# Designing an antibody against a MarR family regulator

The target was a MarR family transcriptional regulator from Gammaproteobacteria, possibly just one domain of the protein. The binder was an antibody Fv, made of heavy-chain (HC) and light-chain (LC) variable domains.

Target: MTSPILSSELRRFIYTIDSIPELEAMLLLHQVLTQVWDENSIAKRLYVSNQDAAVMLQKIAAAGICRVVQEPSQGFIYHPASDELGELIDQLAIYYPRNLIEVTNMIHSKASSSSRVQQFADAFKFFKDK

Starting design: VH: EVQLVESGGGLVQPGGSLRLSCAASGFTFSSYRIHWVRQAPGKGLEWVAYILPLFGTTSYADSVKGRFTISADTSKNTAYLQMNSLRAEDTAVYYCARSVDSPYSGFAYWGQGTLVTVSS VL: DIQMTQSPSSLSASVGDRVTITCRASQSDNVVLAWYQQKPGKAPKLLIYSFDILQSGVPSRFSGSRSGTDFTLTISSLQPEDFATYYCQQFYNDTKTYTFGQGTKVEIK

Structure prediction before any mutation:
């Protein structure tokens, strides 16, 4: 199995991600499709505050990457809203562990924190059919 | 409305080849996985393969790897299943299908099916 | 490939009965499930996806649930049009493959 090449589509997607913890939360959700995550479990795994974890999960859900469930426990499970988005996260899951420095630099090179939620929502719309 | 129309089924001898087509309309063809699912007479459903045309990404069931190739022509909004080295157990109705929106959402849209018979 | 165990293979029921059908993933919890109904000579119809999401246009008497690696389709009050064969389907993320269960035929008693 070979690593995916950094396509323009994957590069644009990485550019929409506000922080490394946010990227890693997406990948934790992606890793086990039946695993329910909540703010407590994300915070413990990623060594962030519960407040930061709650904000990240809400942003990821708003971007169409996960959905809220009540069973087997209340929380979030991975559920991309489009085949395009699912494919990009599949590619990111392979690319990121093999290119940690490059991806970190891409995420940290962004200038505006005030537009990050809008950038995330816009990227989601970009990949939706319609 | 979303429509999928299969064609290309027929009678073929073991070891032969056949190409099925799935003509798609009513959606952005390149943005969705297009699946083939087959059902042998009196038997259950068996997933065969998919393609996501935008990325050229494919996946195959173990039973057809090395013998079947899925492809797409985005200019014609059509997916193809090239079936080589056909065997009697490949006899089935072949459906093409599309997800609701993602790989995690099941197949909401199906064609009418096309019959492939592999027999001497 | 991941194997699915769907049970029962068939059942007989009367209109108004509560019916349950179970699928068990045999190897991995890295899967997602959907449920389909199929009538003779017809393509399958999606009922439930992503474990418990009801597909548009499907009656609310259909529901999906999960407990561990056991996934259940429930028809709360069986109707005459519900006599059909039901299939579960899983998507296995690690191999990007799909597998259908063997089917459950629901027959009139």
């Amino acid at each position: 199995m070979t690593s995916p090449i950094l396509s323009s589509e994957l590069r644009r997607f990485i550019y929409t991600i506000d922080s490394i913890p946010e990227l890693e939360a997406m990948l934790l959700l992606h890793q086990v499709l039946t695993q329910v995550w909540d703010e407590n479990s994300i915070a413990k795994r990623l060594y962030v505050s519960n407040q930061d974890a709650a904000v990240m999960l809400q942003k990821i859900a708003a971007a169409g990457i996960c959905r809220v469930v009540q069973e087997p426990s209340q929380g979030f499970i991975y559920h991309p809203a489009s085949d395009e988005l699912g494919e990009l996260i599949d590619q990111l899951a392979i690319y990121y562990p093999r290119n940690l420095i490059e991806v970190t630099n891409m995420i940290h090179s962004k200038a505006s924190s005030s537009s990050r939620v809008q950038q995330f929502a816009d990227a989601f719309k970009f990949f939706k059919d319609k | 409305e979303v429509q999928l129309v299969e064609s290309g089924g027929g009678l073929v001898q073991p070891g032969g080849s056949l190409r099925l087509s799935c003509a798609a309309s009513g959606f952005t063809f390149s943005s969705y996985r297009i699946h083939w699912v087959r059902q042998a007479p009196g038997k259950g459903l068996e997933w065969v393969a998919y393609i996501l045309p935008l990325f050229g990404t494919t996946s195959y069931a173990d039973s057809v790897k090395g013998r079947f190739t899925i492809s797409a022509d985005t200019s014609k909004n059509t997916a193809y299943l090239q079936m080589n080295s056909l065997r009697a157990e490949d006899t089935a109705v072949y459906y093409c299908a599309r997800s609701v929106d993602s790989p995690y959402s099941g197949f909401a849209y199906w064609g009418q099916g096309t019959l492939v018979t592999v027999s001497s | 490939d991941i194997q699915m165990t769907q049970s029962p293979s068939s059942l007989s029921a009367s209109v108004g009965d509560r019916v349950t059908i179970t699928c068990r993933a045999s190897q991995s919890d890295n899967v997602v499930l959907a449920w389909y109904q199929q009538k003779p000579g017809k393509a399958p119809k999606l009922l439930i996806y992503s474990f418990d999401i009801l597909q548009s246009g499907v009656p609310s008497r259909f529901s999906g649930s999960r407990s561990g690696t056991d996934f259940t389709l429930t028809i709360s009050s069986l109707q005459p049009e519900d006599f059909a064969t039901y299939y579960c389907q899983q998507f296995y993320n690690d191999t990007k493959t799909y597998t259908f269960g063997q089917g459950t035929k629901v027959e009139i008693k």

The site on the target included an acidic helical stretch bearing D83, E84, E87 and D90, the loop from H79 to S82 just before it, another loop holding V32, L33 and T34, and strand residues R67 and I77. Numbering is sequential along each chain and follows no antibody scheme.

Every structure and every shift in binding described here came from computation, not experiment. Each trial made one substitution in the running best, which at first was the starting design.

## Trial 1: HC D101->N

HC D101, in CDR-H3, lay against target A81 and made a backbone-to-backbone hydrogen bond with D83. With asparagine there, computed binding held steady, and the substitution was not kept. Both contacts survived, suggesting that neither needed the negative charge.

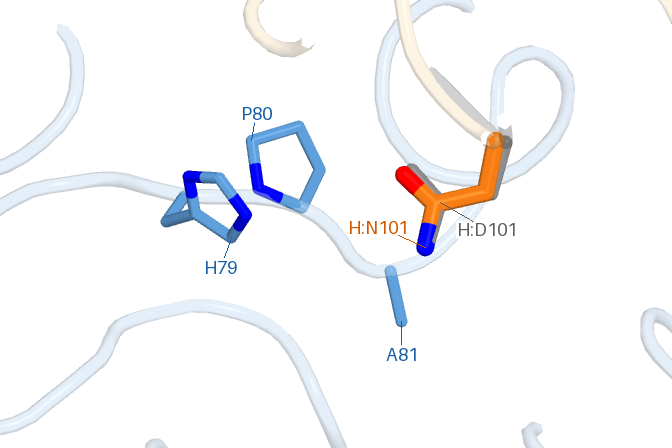
HC D101->N beside target H79, P80 and A81, with the old side chain gray, the new one orange and target residues blue. Here and below, any dashes link polar atoms that lie close in one sampled model; the description keeps to bonds found in a majority of the models.

## Trial 2: LC D29->E

The backbone of LC D29, in CDR-L1, hydrogen-bonded to target T34. The longer glutamate was predicted to leave binding about the same and was dropped. It exchanged that bond for contact with target V32, while other contacts came and went across the interface, perhaps balancing out.

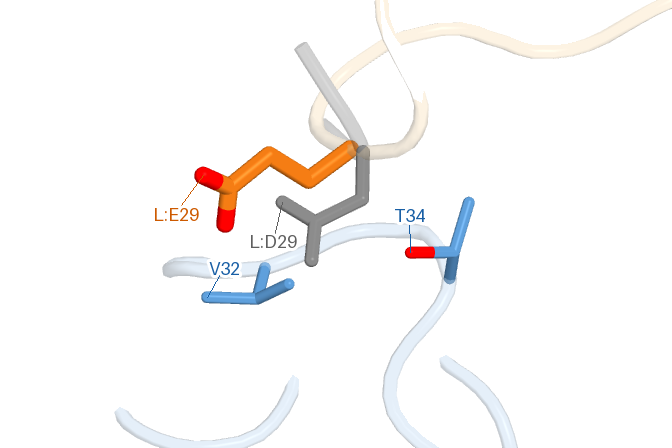
LC D29->E near target V32 and T34.

## Trial 3: LC V31->F

LC V31, also in CDR-L1, only grazed target L33 and T34. Phenylalanine was predicted to boost binding greatly, and this design became the running best. The ring settled against T34, probably covering surface that valine was too short to reach.

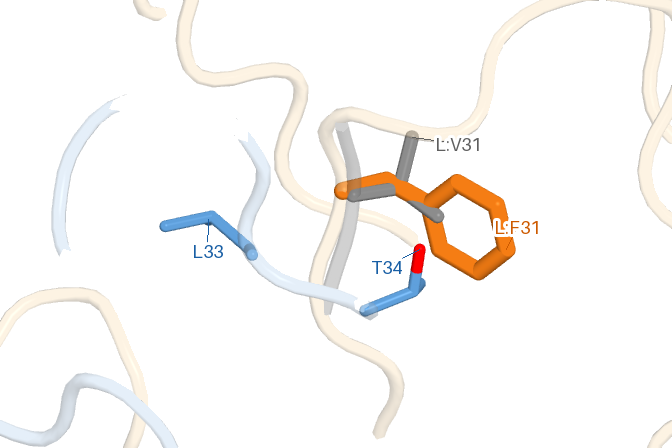
LC V31->F with target L33 and T34.

## Trial 4: HC F55->I

HC F55, in CDR-H2, rested against target E9, E84, E87 and L88. The isoleucine variant was a poorer predicted binder and was discarded. Of those neighbors it reached only E87, and the HC R33 salt bridge to target D90 and the HC T57 hydrogen bond to target E87 also vanished. A broad ring seemed better able to span L88 and the glutamates' carbon stems.

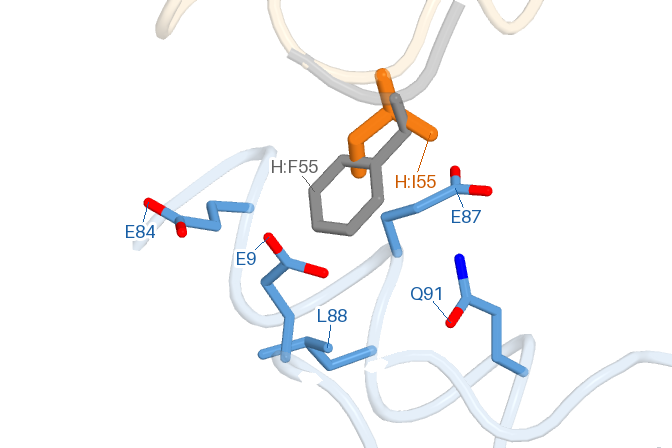
HC F55->I among target E9, E84, E87, L88 and Q91.

## Trial 5: LC D52->S

LC D52, in CDR-L2, formed a salt bridge with target R67. Computed binding went down sharply with serine, so aspartate stayed. Serine made no lasting contact, and hydrogen bonds were lost from LC S50's backbone to target R67 and from LC N30 to the backbone of target Q31 and L33. New bonds elsewhere did not compensate. The charge pair probably helped hold the neighboring LC loops against the target.

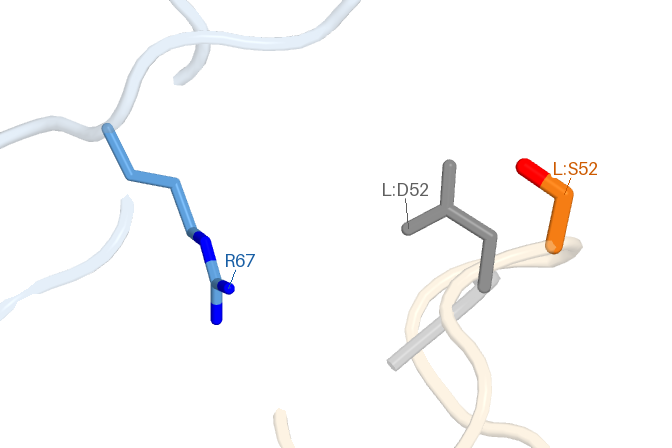
LC D52->S opposite target R67.

## Trial 6: HC D101->H

HC D101 still touched target A81 and bonded to the backbone of D83. Histidine made no appreciable difference to predicted binding and was not adopted. Like asparagine, it preserved both contacts, again suggesting that the main chain mattered most here. Elsewhere, HC R33 lost its salt bridge to target D90, and LC R66 gained contact with target E71.

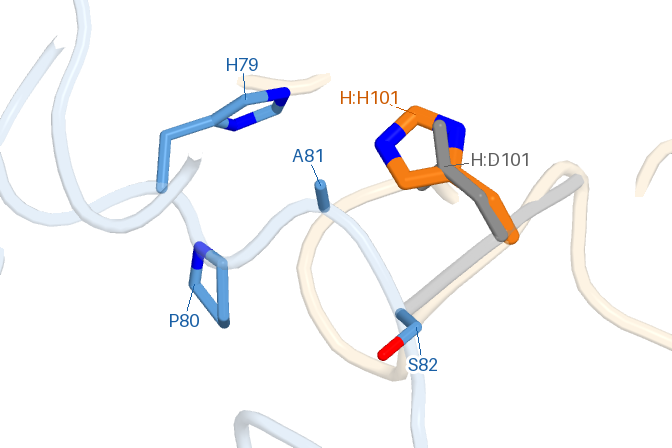
HC D101->H beside target H79, P80, A81 and S82.

## Trial 7: LC I53->L

LC I53, in CDR-L2, leaned on target R67. Its isomer leucine gave an equivalent predicted binder, and the running best stood. Leucine met R67 too, so either hydrophobic shape apparently served.

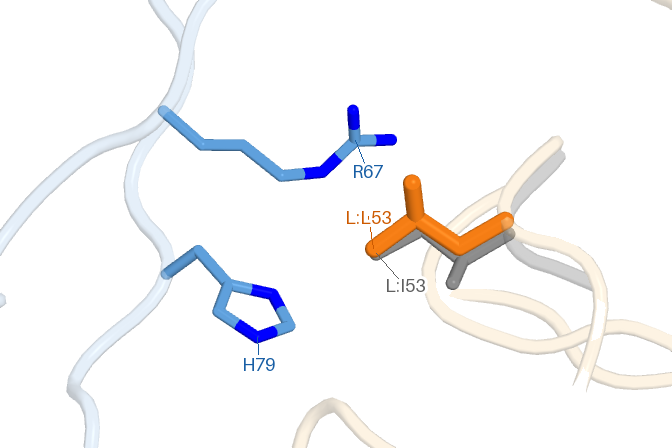
LC I53->L near target R67 and H79.

## Trial 8: LC Y98->L

LC Y98, in CDR-L3, had no consistent contact with the target. With leucine, computed binding went up, and the substitution joined LC F31 in the running best.

Leucine also stayed clear of the target, but CDR-H3's contacts changed. HC P103 gained target P80 and S82, while HC Y104 left target L33 and P80 and hydrogen-bonded to D90. HC S99 lost its bond to target D83. The benefit was presumably indirect, with the smaller side chain letting CDR-H3 settle differently.

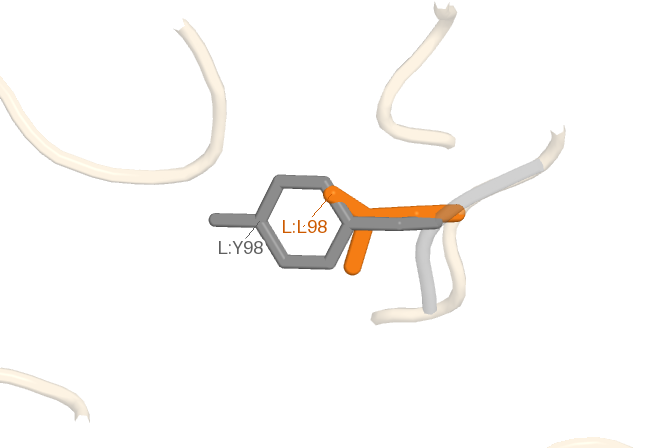
LC Y98->L, with no target residue near enough to appear.

## Trial 9: LC D29->L

LC D29 held target T34 through a backbone hydrogen bond. Predicted binding hardly moved with leucine, which was not retained. The bond persisted, and the acidic side chain appeared dispensable.

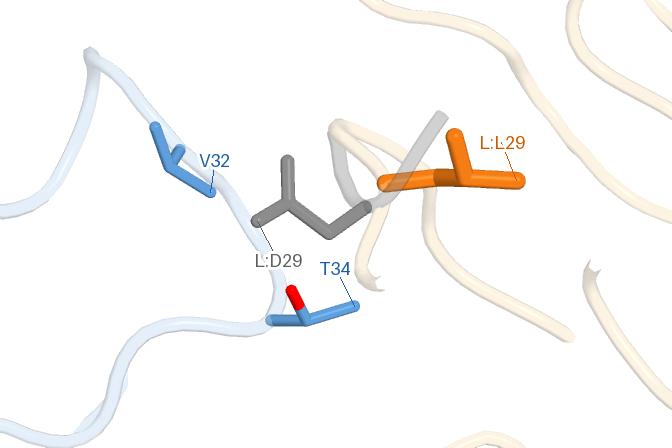
LC D29->L near target V32 and T34.

## Trial 10: HC R33->N

HC R33, in CDR-H1, formed salt bridges with target D83, E87 and D90, and also lay against D83 and bonded to it through the backbone. Asparagine was predicted to diminish binding and was rejected. It remained hydrogen-bonded to D83, and HC S99 regained its bond to that target residue, but the salt bridges were gone. A short, neutral side chain likely could not replace a long cation among these acids.

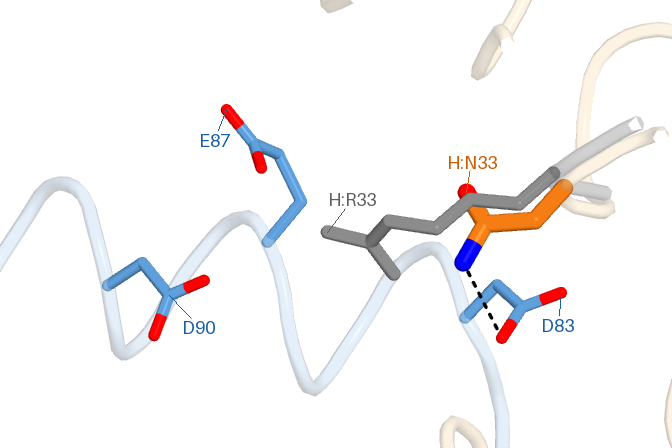
HC R33->N facing target D83, E87 and D90.

## Trial 11: LC F91->L

In the running best, LC F91 of CDR-L3 made hydrophobic contact with target L33. Leucine sent computed binding down, so phenylalanine remained. The smaller residue no longer reached the target. HC Y104 returned to target L33 and lost its bond to D90, and HC P103 left target S82. The ring may therefore have both covered L33 and supported the CDR-H3 arrangement seen in trial 8.

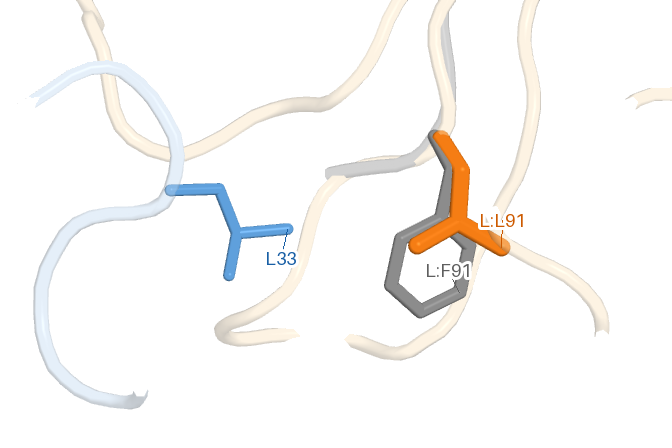
LC F91->L beside target L33.

## Trial 12: LC D29->M

LC D29's link to the target was still its backbone bond to T34. The methionine variant was neither a better nor a poorer predicted binder and was set aside. It kept the bond and added contact with T34, evidently too little to matter.

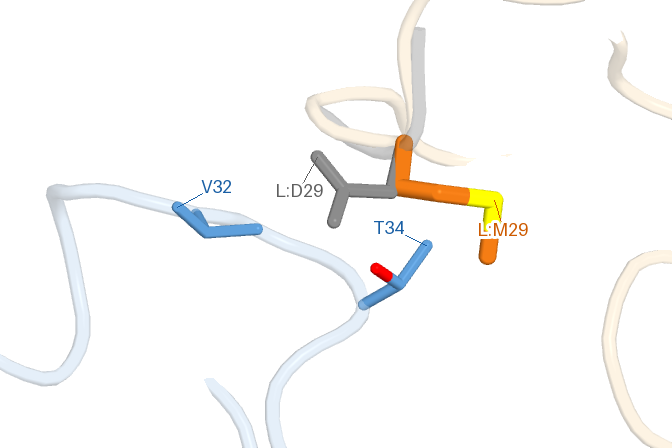
LC D29->M near target V32 and T34.

## Trial 13: HC R33->F

HC R33 sat among target D83, E87 and D90, pairing with their charges. Phenylalanine produced a far poorer predicted binder and was not carried forward. The ring found no stable partner, and the antibody shifted on the target, losing HC P103's contacts with target P80 and S82 and LC R66's with target E71. Offering neither charge nor asparagine's side-chain hydrogen bonding, it probably left the acidic patch unsatisfied.

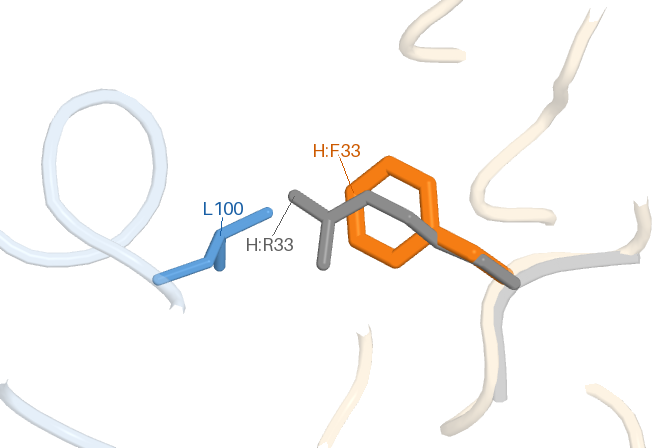
HC R33->F with target L100, the old binder overlaid on the new pose.

## Trial 14: HC T57->A

HC T57, in CDR-H2, touched and hydrogen-bonded to target E87. Computed binding stayed level with alanine, and the running best was unchanged. Alanine only brushed E87, so the bond seemed to contribute little, and its loss probably did not explain trial 4.

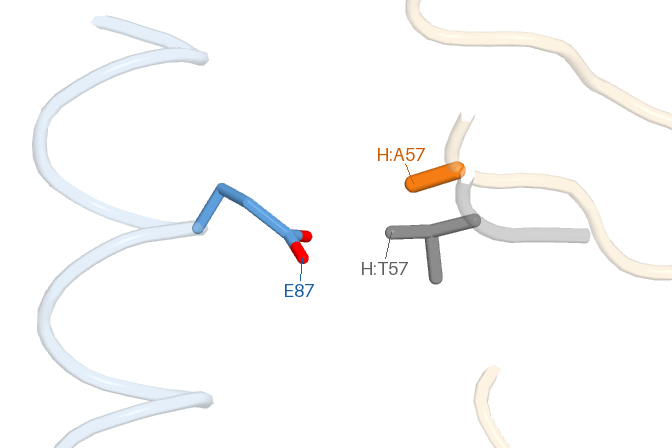
HC T57->A next to target E87.

## Trial 15: HC S31->R

HC S31, in CDR-H1, lay against target E84. Arginine was predicted to have little effect on binding and was not taken up. It did form a salt bridge with E84, but the cost of ordering a flexible side chain and displacing water may have canceled the gain.

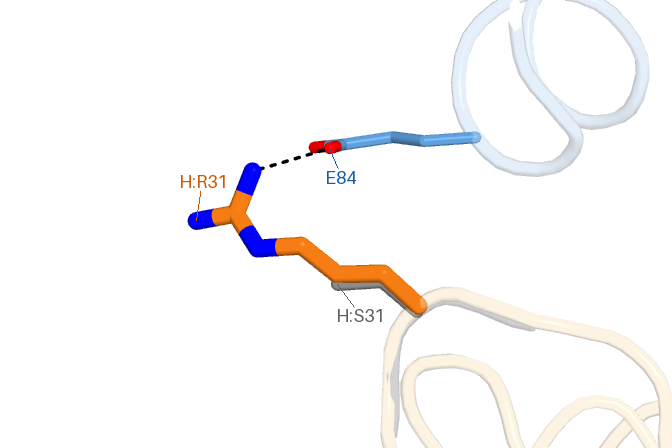
HC S31->R next to target E84.

## Trial 16: LC D29->I

LC D29 was bonded through its backbone to target T34. Isoleucine was predicted to diminish binding severely, and aspartate was retained. The new residue scarcely met T34. LC R66 also lost its bond to the target's T34 backbone, HC T57 its bond to target E87, and HC P103 its contact with target S82.

Hydrophobicity was an unlikely cause, since leucine and methionine were tolerated, and glutamate had lost the same backbone bond without penalty. Isoleucine alone among these branches at the beta carbon, which may have strained the loop.

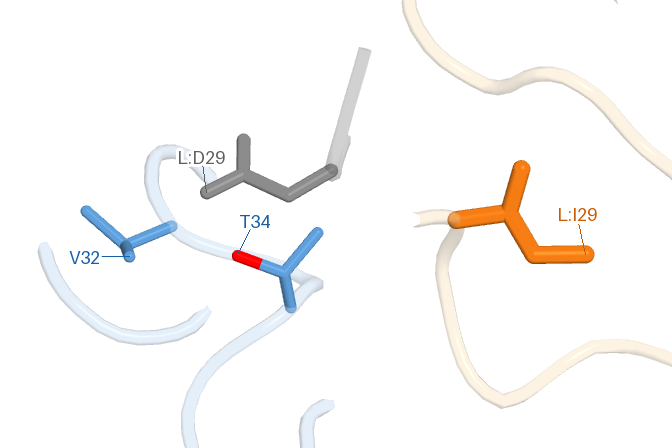
LC D29->I near target V32 and T34.

## Trial 17: HC Y32->R

HC Y32, in CDR-H1, made only glancing contact with target D83. With arginine, computed binding was essentially unchanged, and the substitution was left out. A salt bridge to D83 appeared, while LC R66 lost its contacts with target E71. These may have offset each other, or D83 may already have been well served by HC R33.

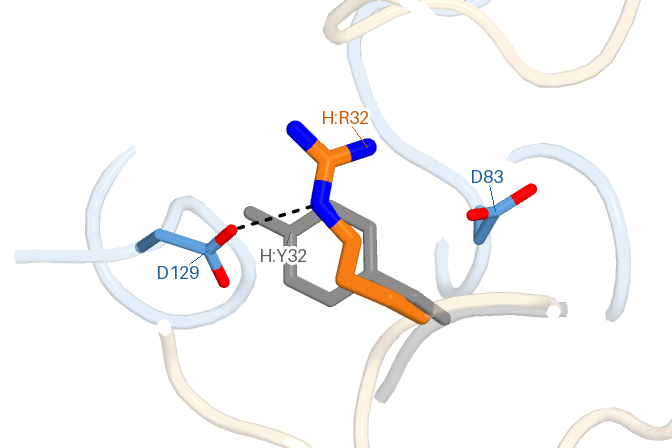
HC Y32->R with target D83 and D129.

## The final design

The best design carried LC V31->F and LC Y98->L. It was a far better predicted binder than the start, with a confidently modelled interface.

Final design: VH: EVQLVESGGGLVQPGGSLRLSCAASGFTFSSYRIHWVRQAPGKGLEWVAYILPLFGTTSYADSVKGRFTISADTSKNTAYLQMNSLRAEDTAVYYCARSVDSPYSGFAYWGQGTLVTVSS VL: DIQMTQSPSSLSASVGDRVTITCRASQSDNFVLAWYQQKPGKAPKLLIYSFDILQSGVPSRFSGSRSGTDFTLTISSLQPEDFATYYCQQFYNDTKTLTFGQGTKVEIK

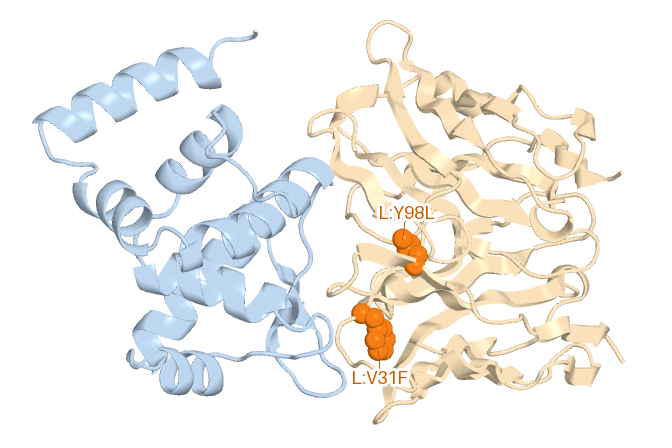
The final complex, with the target pale blue, the binder pale orange and the side chains that differ from the start as orange spheres.

## What this target wants from a binder

The predictions favored complementary charge at particular positions: arginine at HC 33 facing target D83, E87 and D90, and aspartate at LC 52 facing target R67. Extra arginines at HC 31 or HC 32 made salt bridges without improving computed binding.

They also favored phenylalanine at LC 31 against target T34, at LC 91 against target L33, and at HC 55 across target E9, E84, E87 and L88. Away from the target, leucine was preferred to tyrosine at LC 98, probably through its effect on CDR-H3.

HC 57, HC 101 and LC 53 tolerated the substitutions tried, and LC 29 accepted glutamate, leucine and methionine. The predictions argued against isoleucine at LC 29, against replacing those phenylalanines with smaller aliphatic residues, and against neutralizing HC R33 or LC D52.